# Nanobody variants against a Bacillales transcriptional regulator

Target, a transcriptional regulator from Bacillales (possibly a single domain): MTRQELQKLLTKKRTNLGYTHQEIADLLGTGITRQYYGMIEKGERRPSVNIAKKLGELLGINWTVFFE

Starting nanobody, numbered sequentially along the chain: QVQLQESGGGLVQAGGSLRLSCAASGSDRPIVNMGWYRQAPGKEREFVAGITILRDTKYADSVKGRFTISRDNAKNTVYLQMNSLKPEDTAVYYCAVALKPRAAGRAGAQENMDYWGQGTQVTVSS

Modelled complex:
């Protein structure tokens, strides 16, 4: 999956749920900033496996998409 | 349009156990936060336990170690296992849910919950 395809997928899933970057960051845990999530959503930063699995569960996607 | 259906309340002797359930229906979005609150006669409603869609939990100090919150995301159902019950636990227990996360895991504030159940009576006799 390309960086642009990942960004479109993540953005669509988040906005369909009606969440902001800050709201996603709040669910991901203590110390997670909205800026950190924003970088993941843009494909500028690869999440840890733990964060990827949380996002997969929250957004209804296969977490391995972050590592392809 | 979320409807909450609570069950499991009743009368129990001190030291006993009860399990409360609350099923949510009618949501077209994931239910992010689910929780239990209680109100004893003459007192303000207070937070008991909360759980996020990712299963992070928080408990009031008065129930830690005795109560366990859990959820089944496929059924949109939250549970409260109440062990070692005391007469002080006597209250109407309310299920509440929110469709959006709240800042820094502060899911315990009543104003952040979007929908409330009608409550179920729990009475703990000595």
């Amino acid at each position: 999956m390309t960086r642009q395809e990942l960004q479109k997928l993540l953005t669509k899933k988040r906005t369909n749920l009606g969440y902001t970057h800050q709201e996603i960051a709040d669910l991901l845990g203590t110390g997670i900033t909205r800026q950190y999530y924003g970088m993941i959503e843009k494909g500028e930063r690869r999440p840890s496996v733990n964060i990827a699995k949380k996002l997969g569960e929250l957004l209804g996607i296969n977490w391995t998409v972050f590592f392809e | 349009q979320v409807q909450l259906q609570e069950s499991g309340g009743g009368l129990v002797q001190a030291g006993g156990s009860l399990r409360l359930s609350c099923a949510a229906s009618g949501s077209d979005r994931p239910i992010v936060n689910m929780g239990w609150y209680r109100q004893a006669p003459g007192k303000e409603r207070e937070f008991v336990a909360g759980i996020t869609i990712l299963r992070d939990t928080k408990y009031a100090d008065s129930v830690k170690g005795r109560f366990t919150i859990s959820r089944d995301n496929a059924k949109n159902t939250v549970y409260l296992q109440m062990n070692s019950l005391k007469p002080e636990d006597t209250a109407v227990y309310y299920c509440a849910v929110a469709l959006k996360p709240r800042a820094a895991g502060r899911a315990g504030a009543q104003e952040n919950m979007d929908y409330w159940g009608q409550g179920t009576q729990v009475t703990v006799s000595s």

All structures and binding effects described here are computed predictions, not measurements.

## The CDR1 and CDR2 contacts

Probably, P30R in CDR1 leaves the binder holding the target about as tightly as the starting design, which remains the parent. Like proline, the arginine packs against target Leu17, and it adds a hydrogen bond to the backbone of target Leu58. Binder Leu54 also gains contact with Leu58, and binder Asp56 pairs with target Lys54, yet these additions bring no clear benefit.

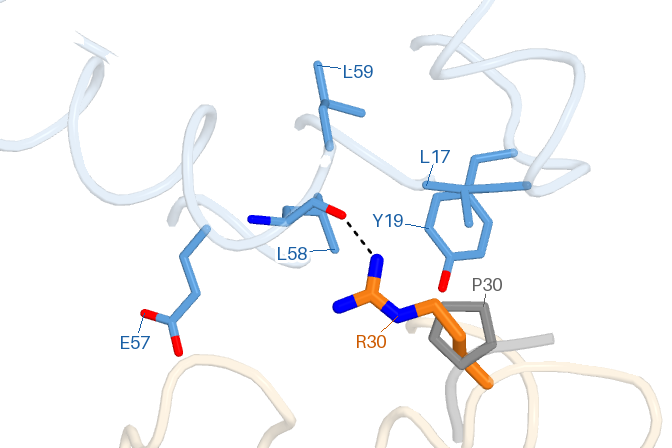
P30R beside target Leu17, Glu57 and Leu58, with the old side chain gray, the new one orange and target residues blue. These views use one predicted model apiece and draw its polar contacts as dashes; only those that persist from model to model count as bonds in the text.

Versus the parent, T52N in CDR2 is predicted to bind equally well and is not retained. Threonine and asparagine, both small and polar, each rest on target Leu27, which may explain the tolerance. Binder Leu54 again picks up target Leu58.

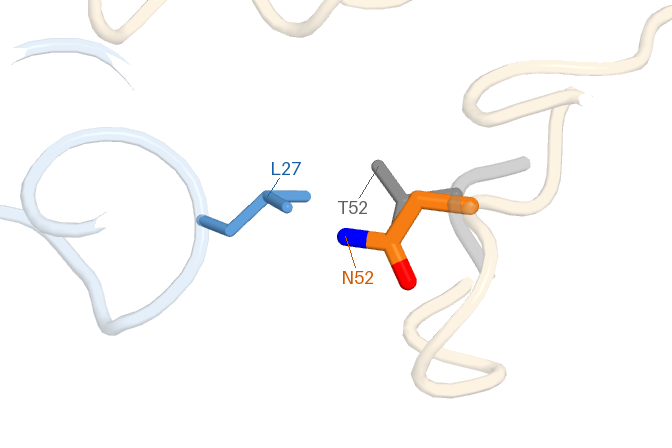
T52N beside target Leu27.

Our model estimates that R29T, T52M and K100V, one in each CDR, together diminish binding. In the parent, Arg29 grazes target residues 16 to 18, Thr52 meets target Leu27, and Lys100 hydrogen-bonds to the backbone of target Gly18. Valine has no side-chain donor for that bond, but the variant has no reliable pose and the cause cannot be isolated.

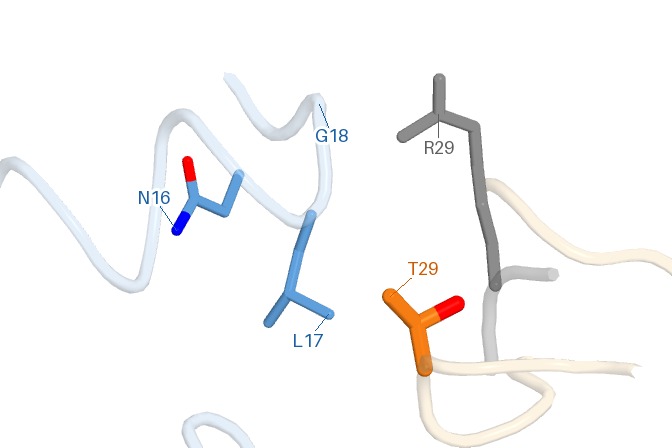
R29T near target Asn16, Leu17 and Gly18.

The combination R29A, P30I and T52N probably loosens binding, and its placement on the target is uncertain. Because T52N alone is tolerated, suspicion falls on the CDR1 pair. Replacing the rigid proline that lies on target Leu17, while shortening its neighbor, may unsettle the loop.

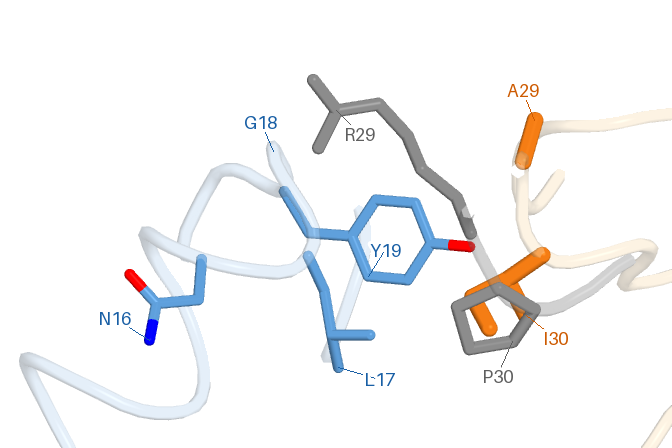
P30I and R29A near target Leu17, Gly18 and Tyr19.

Compared with the parent, R29Y, T52I and the CDR3 replacement R102K are predicted to bind worse, with no dependable pose. Both original arginines are peripheral, with Arg102 only brushing target Asp26, so the contacts explain little. Every weakened variant so far lacks Arg29, although none changes it alone.

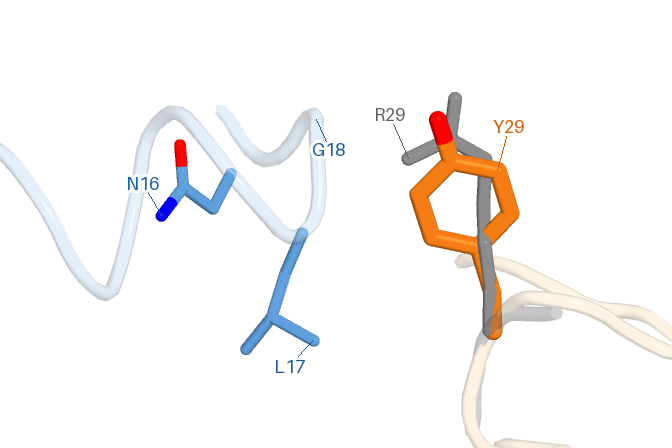
R29Y laid onto the parent's pose, near target Asn16, Leu17 and Gly18.

Our model estimates that L54K in CDR2 reduces binding. Binder Leu54 packs against target Leu27, Lys54 and Glu57, whereas the lysine variant finds no convincing position. A charged tip presumably suits this partly nonpolar surface poorly, despite the nearby glutamate.

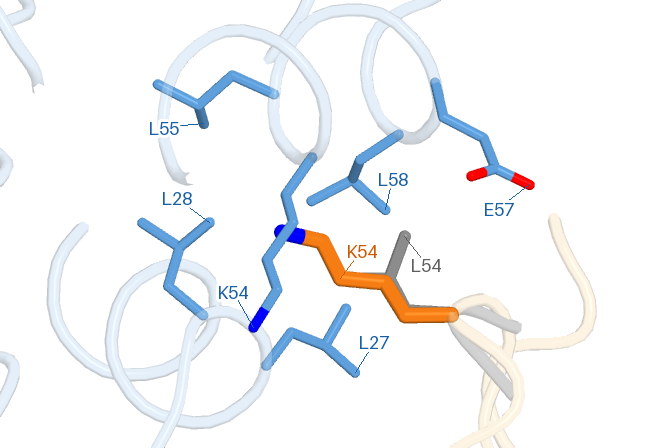
L54K laid onto the parent's pose, among target Leu27, Lys54, Glu57 and Leu58.

## CDR3 and the neighboring loops

G105E in CDR3 probably leaves binding as tight as before, and the parent is unchanged. Neither glycine nor glutamate touches the target steadily, so the added charge seems to have nothing to act on.

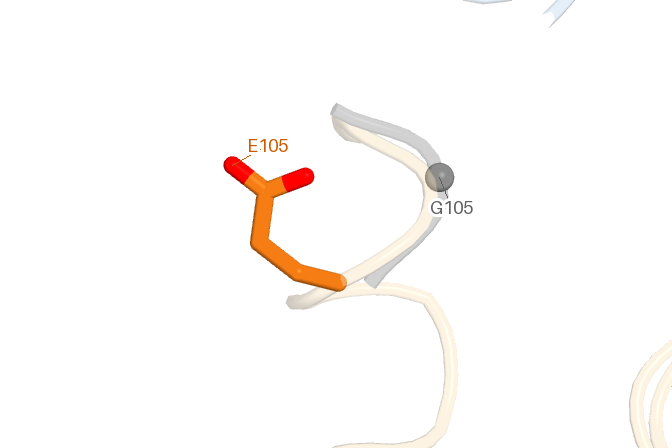
G105E with the old binder laid onto the new pose and no target residue close enough to draw.

Against the parent, P30D, K100P and A103V are expected to bind worse. Ala103 has no stable contact to lose, but Pro30 covers target Leu17 and Lys100 bonds to target Gly18. Aspartate is a poor partner for leucine, and proline cannot donate a hydrogen bond. Either could matter, though the variant's pose is too uncertain to tell.

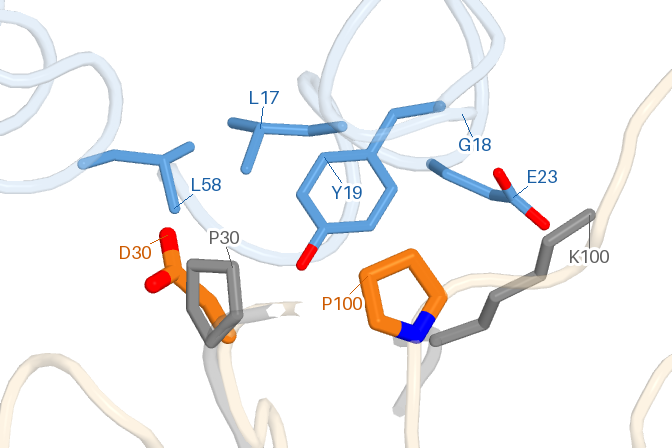
K100P and P30D laid onto the parent's pose, near target Leu17, Gly18 and Glu23.

Our model estimates that R102E makes little difference to binding, so it is not carried forward. It turns a glancing contact with target Asp26 into a close approach of like charges. Binder Val32 loses target Tyr19, and binder Leu54 loses target Leu27. Possibly in compensation, binder Arg29 bonds to the target's Gly18 backbone, packs on Tyr19 and forms a salt bridge with Glu23.

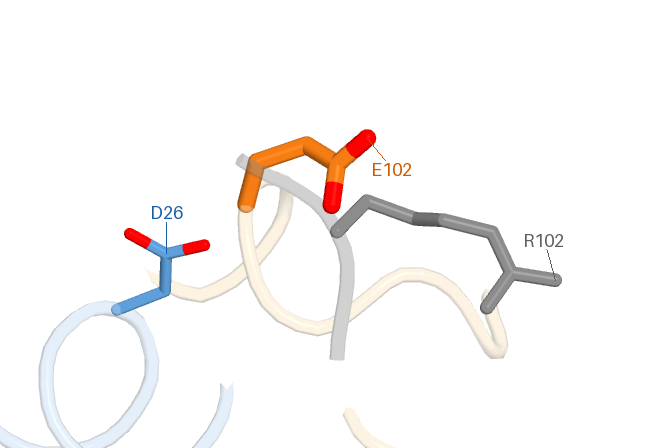
R102E beside target Asp26.

L54G probably makes the binder hold less tightly, and no well-defined complex emerges. Glycine removes the side chain that lies against target Leu27, Lys54 and Glu57. Taken with L54K, this suggests that the position needs both bulk and nonpolar character.

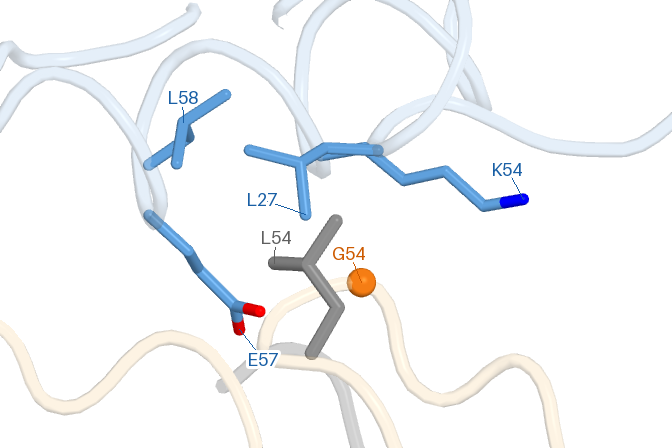
L54G among target Leu27, Lys54, Glu57 and Leu58.

Relative to the parent, L54E, R55H and R102S are predicted to bind more weakly, without a trustworthy pose. Glutamate would put a negative charge near target Glu57, while mostly neutral histidine is unlikely to preserve the salt bridge from binder Arg55 to that residue. Serine replaces only a marginal contact. The result fits the sensitivity of position 54 without isolating it.

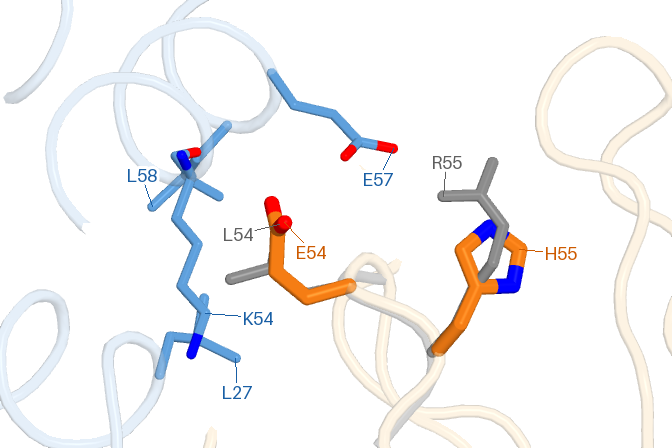
L54E and R55H laid onto the parent's pose, near target Leu27, Lys54 and Glu57.

## Around target Glu57, Leu58 and Tyr19

Our model estimates that P30R, combined with G108F and A109R in CDR3, boosts binding, and this variant becomes the parent. Where Pro30 lay on target Leu17, Arg30 packs against target Leu58 and hydrogen-bonds to the backbones of Glu57 and Leu58. These lie at a helix end, where exposed carbonyls generally suit arginine. Positions 108 and 109 make no steady contact before or after. Since P30R alone is neutral, they may help indirectly through loop shape, but no single replacement can be credited.

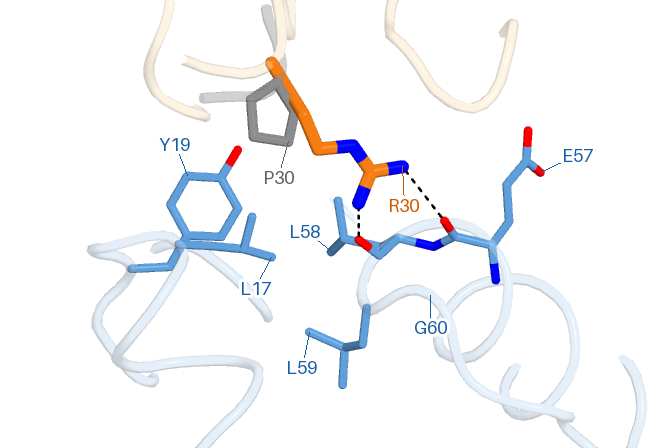
P30R near target Leu17, Glu57 and Leu58.

R30S, K100Y and A103I probably weaken binding, and the pose becomes unreliable. In the new parent, Lys100 forms a salt bridge with target Glu23 as well as its Gly18 bond, and Ala103 packs against target Asp26. Tyrosine lacks the charge, isoleucine may crowd Asp26, and serine is probably too short for the backbone bonds of Arg30.

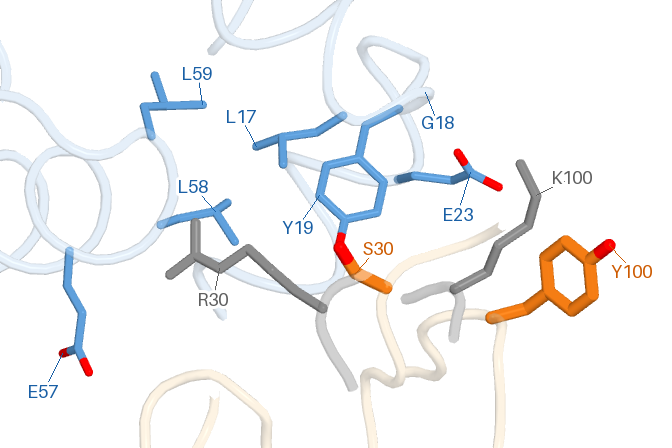
R30S and K100Y near target Gly18, Glu23, Glu57 and Leu58.

Versus the parent, I53N in CDR2 with K100F and P101T is predicted to bind far worse, with no credible placement. Ile53 only skims the target, but Pro101 packs against target Tyr19, Glu23 and Leu27. Losing that ring together with the polar contacts of Lys100 plausibly dismantles a central CDR3 anchor.

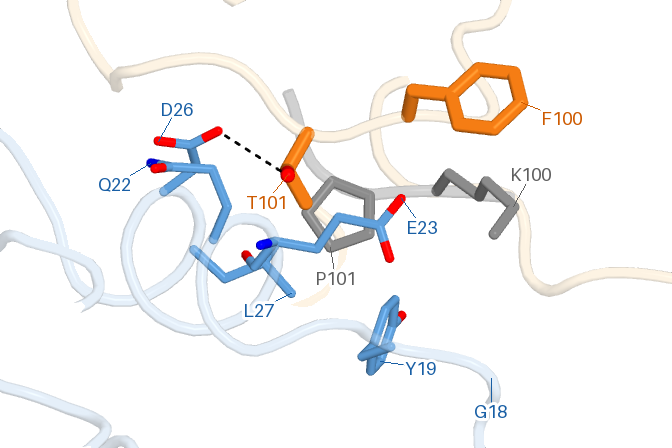
P101T and K100F near target Gly18, Tyr19, Glu23 and Leu27.

Our model estimates that R55Y in CDR2 leaves binding about the same, and the parent stands. The salt bridge with target Glu57 gives way to a faint tyrosine contact. That ion pair thus appears dispensable, as solvent-exposed ones often are.

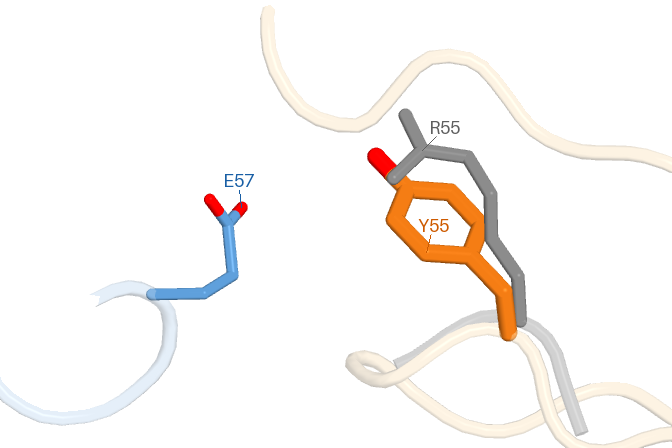
R55Y beside target Glu57.

With R30M, the binder probably holds just as tightly, and the parent keeps its arginine. Methionine gives up the backbone bonds and packs against target Leu17 and Tyr19, while binder Val32 loses Tyr19. Nonpolar packing apparently can stand in for hydrogen bonding here.

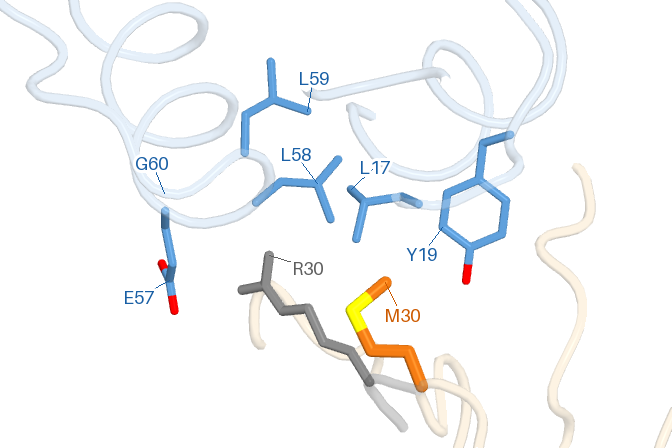
R30M near target Leu17, Tyr19 and Leu58.

## The CDR3 base and the Leu27 contact

Compared with the parent, A98G near the start of CDR3 is predicted to bind far better, and it is carried forward. Neither residue makes steady contact with the target. Elsewhere, binder Arg106 gains a salt bridge with target Asp26, and Arg30 stops packing on target Leu58. Glycine's smaller size and backbone freedom may let the loop settle with Arg106 facing the acid.

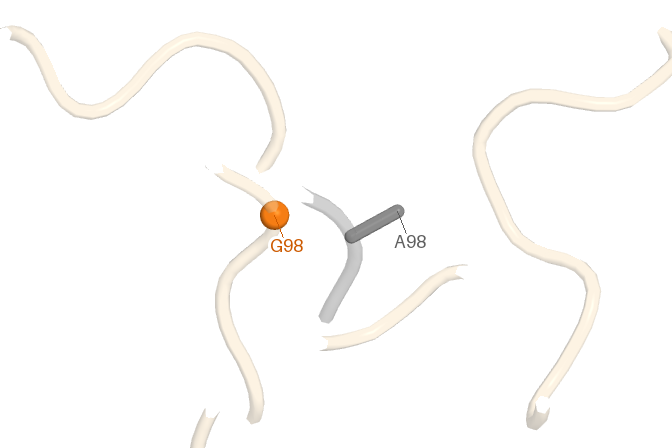
A98G, with no target residue close enough to draw.

Our model estimates that T52N, on this parent, improves binding, and it is kept. Asparagine packs against target Leu27 as threonine does, so the contacts do not explain the gain. The same replacement is neutral in the starting design, suggesting that its value depends on the surrounding loops.

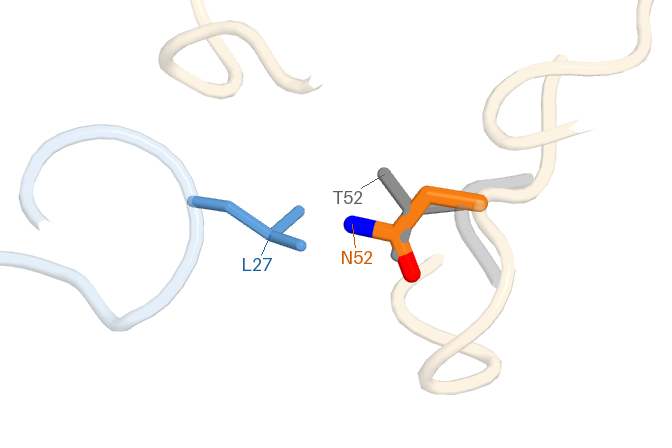
T52N beside target Leu27.

## What the target wants from a binder

The best design carries P30R, T52N, A98G, G108F and A109R. It is predicted to bind far better than the start, with a confidently modelled interface.

Final sequence: QVQLQESGGGLVQAGGSLRLSCAASGSDRRIVNMGWYRQAPGKEREFVAGINILRDTKYADSVKGRFTISRDNAKNTVYLQMNSLKPEDTAVYYCAVGLKPRAAGRAFRQENMDYWGQGTQVTVSS

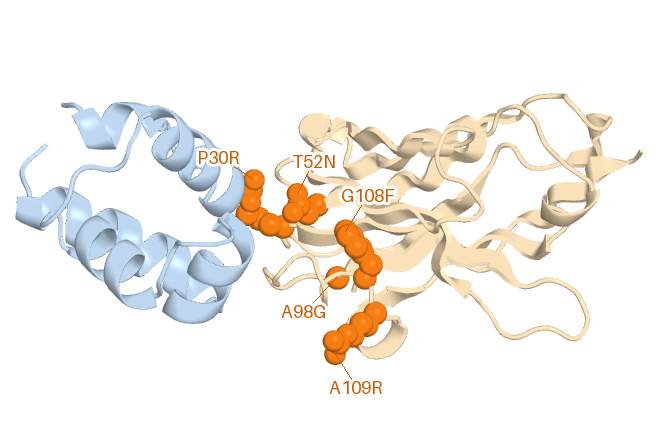
The final complex, with the target pale blue, the binder pale orange and side chains that differ from the start as orange spheres.

The predictions favor close packing around target Leu27, supplied by binder Leu54, Pro101 and the small, polar Asn52. Position 54 appears to need a sizable nonpolar side chain, and Pro101 also covers target Tyr19, Glu23 and Leu58.

Around this patch, they favor positive charges and hydrogen-bond donors. Binder Lys100 engages the target's Gly18 backbone and Glu23, Arg106 pairs with Asp26, and framework Asn73 bonds to Glu57. Binder Arg30 packs on target Leu17 and bonds to the Glu57 and Leu58 backbone, though methionine does about as well. Glycine at binder position 98 is strongly favored despite making no steady contact, while positions 55, 102 and 105 each tolerate a change of charge.

The predictions argue most directly against lysine or glycine at binder position 54. Replacing Arg29, Lys100 or Pro101 also looks risky, although that evidence comes only from combined replacements.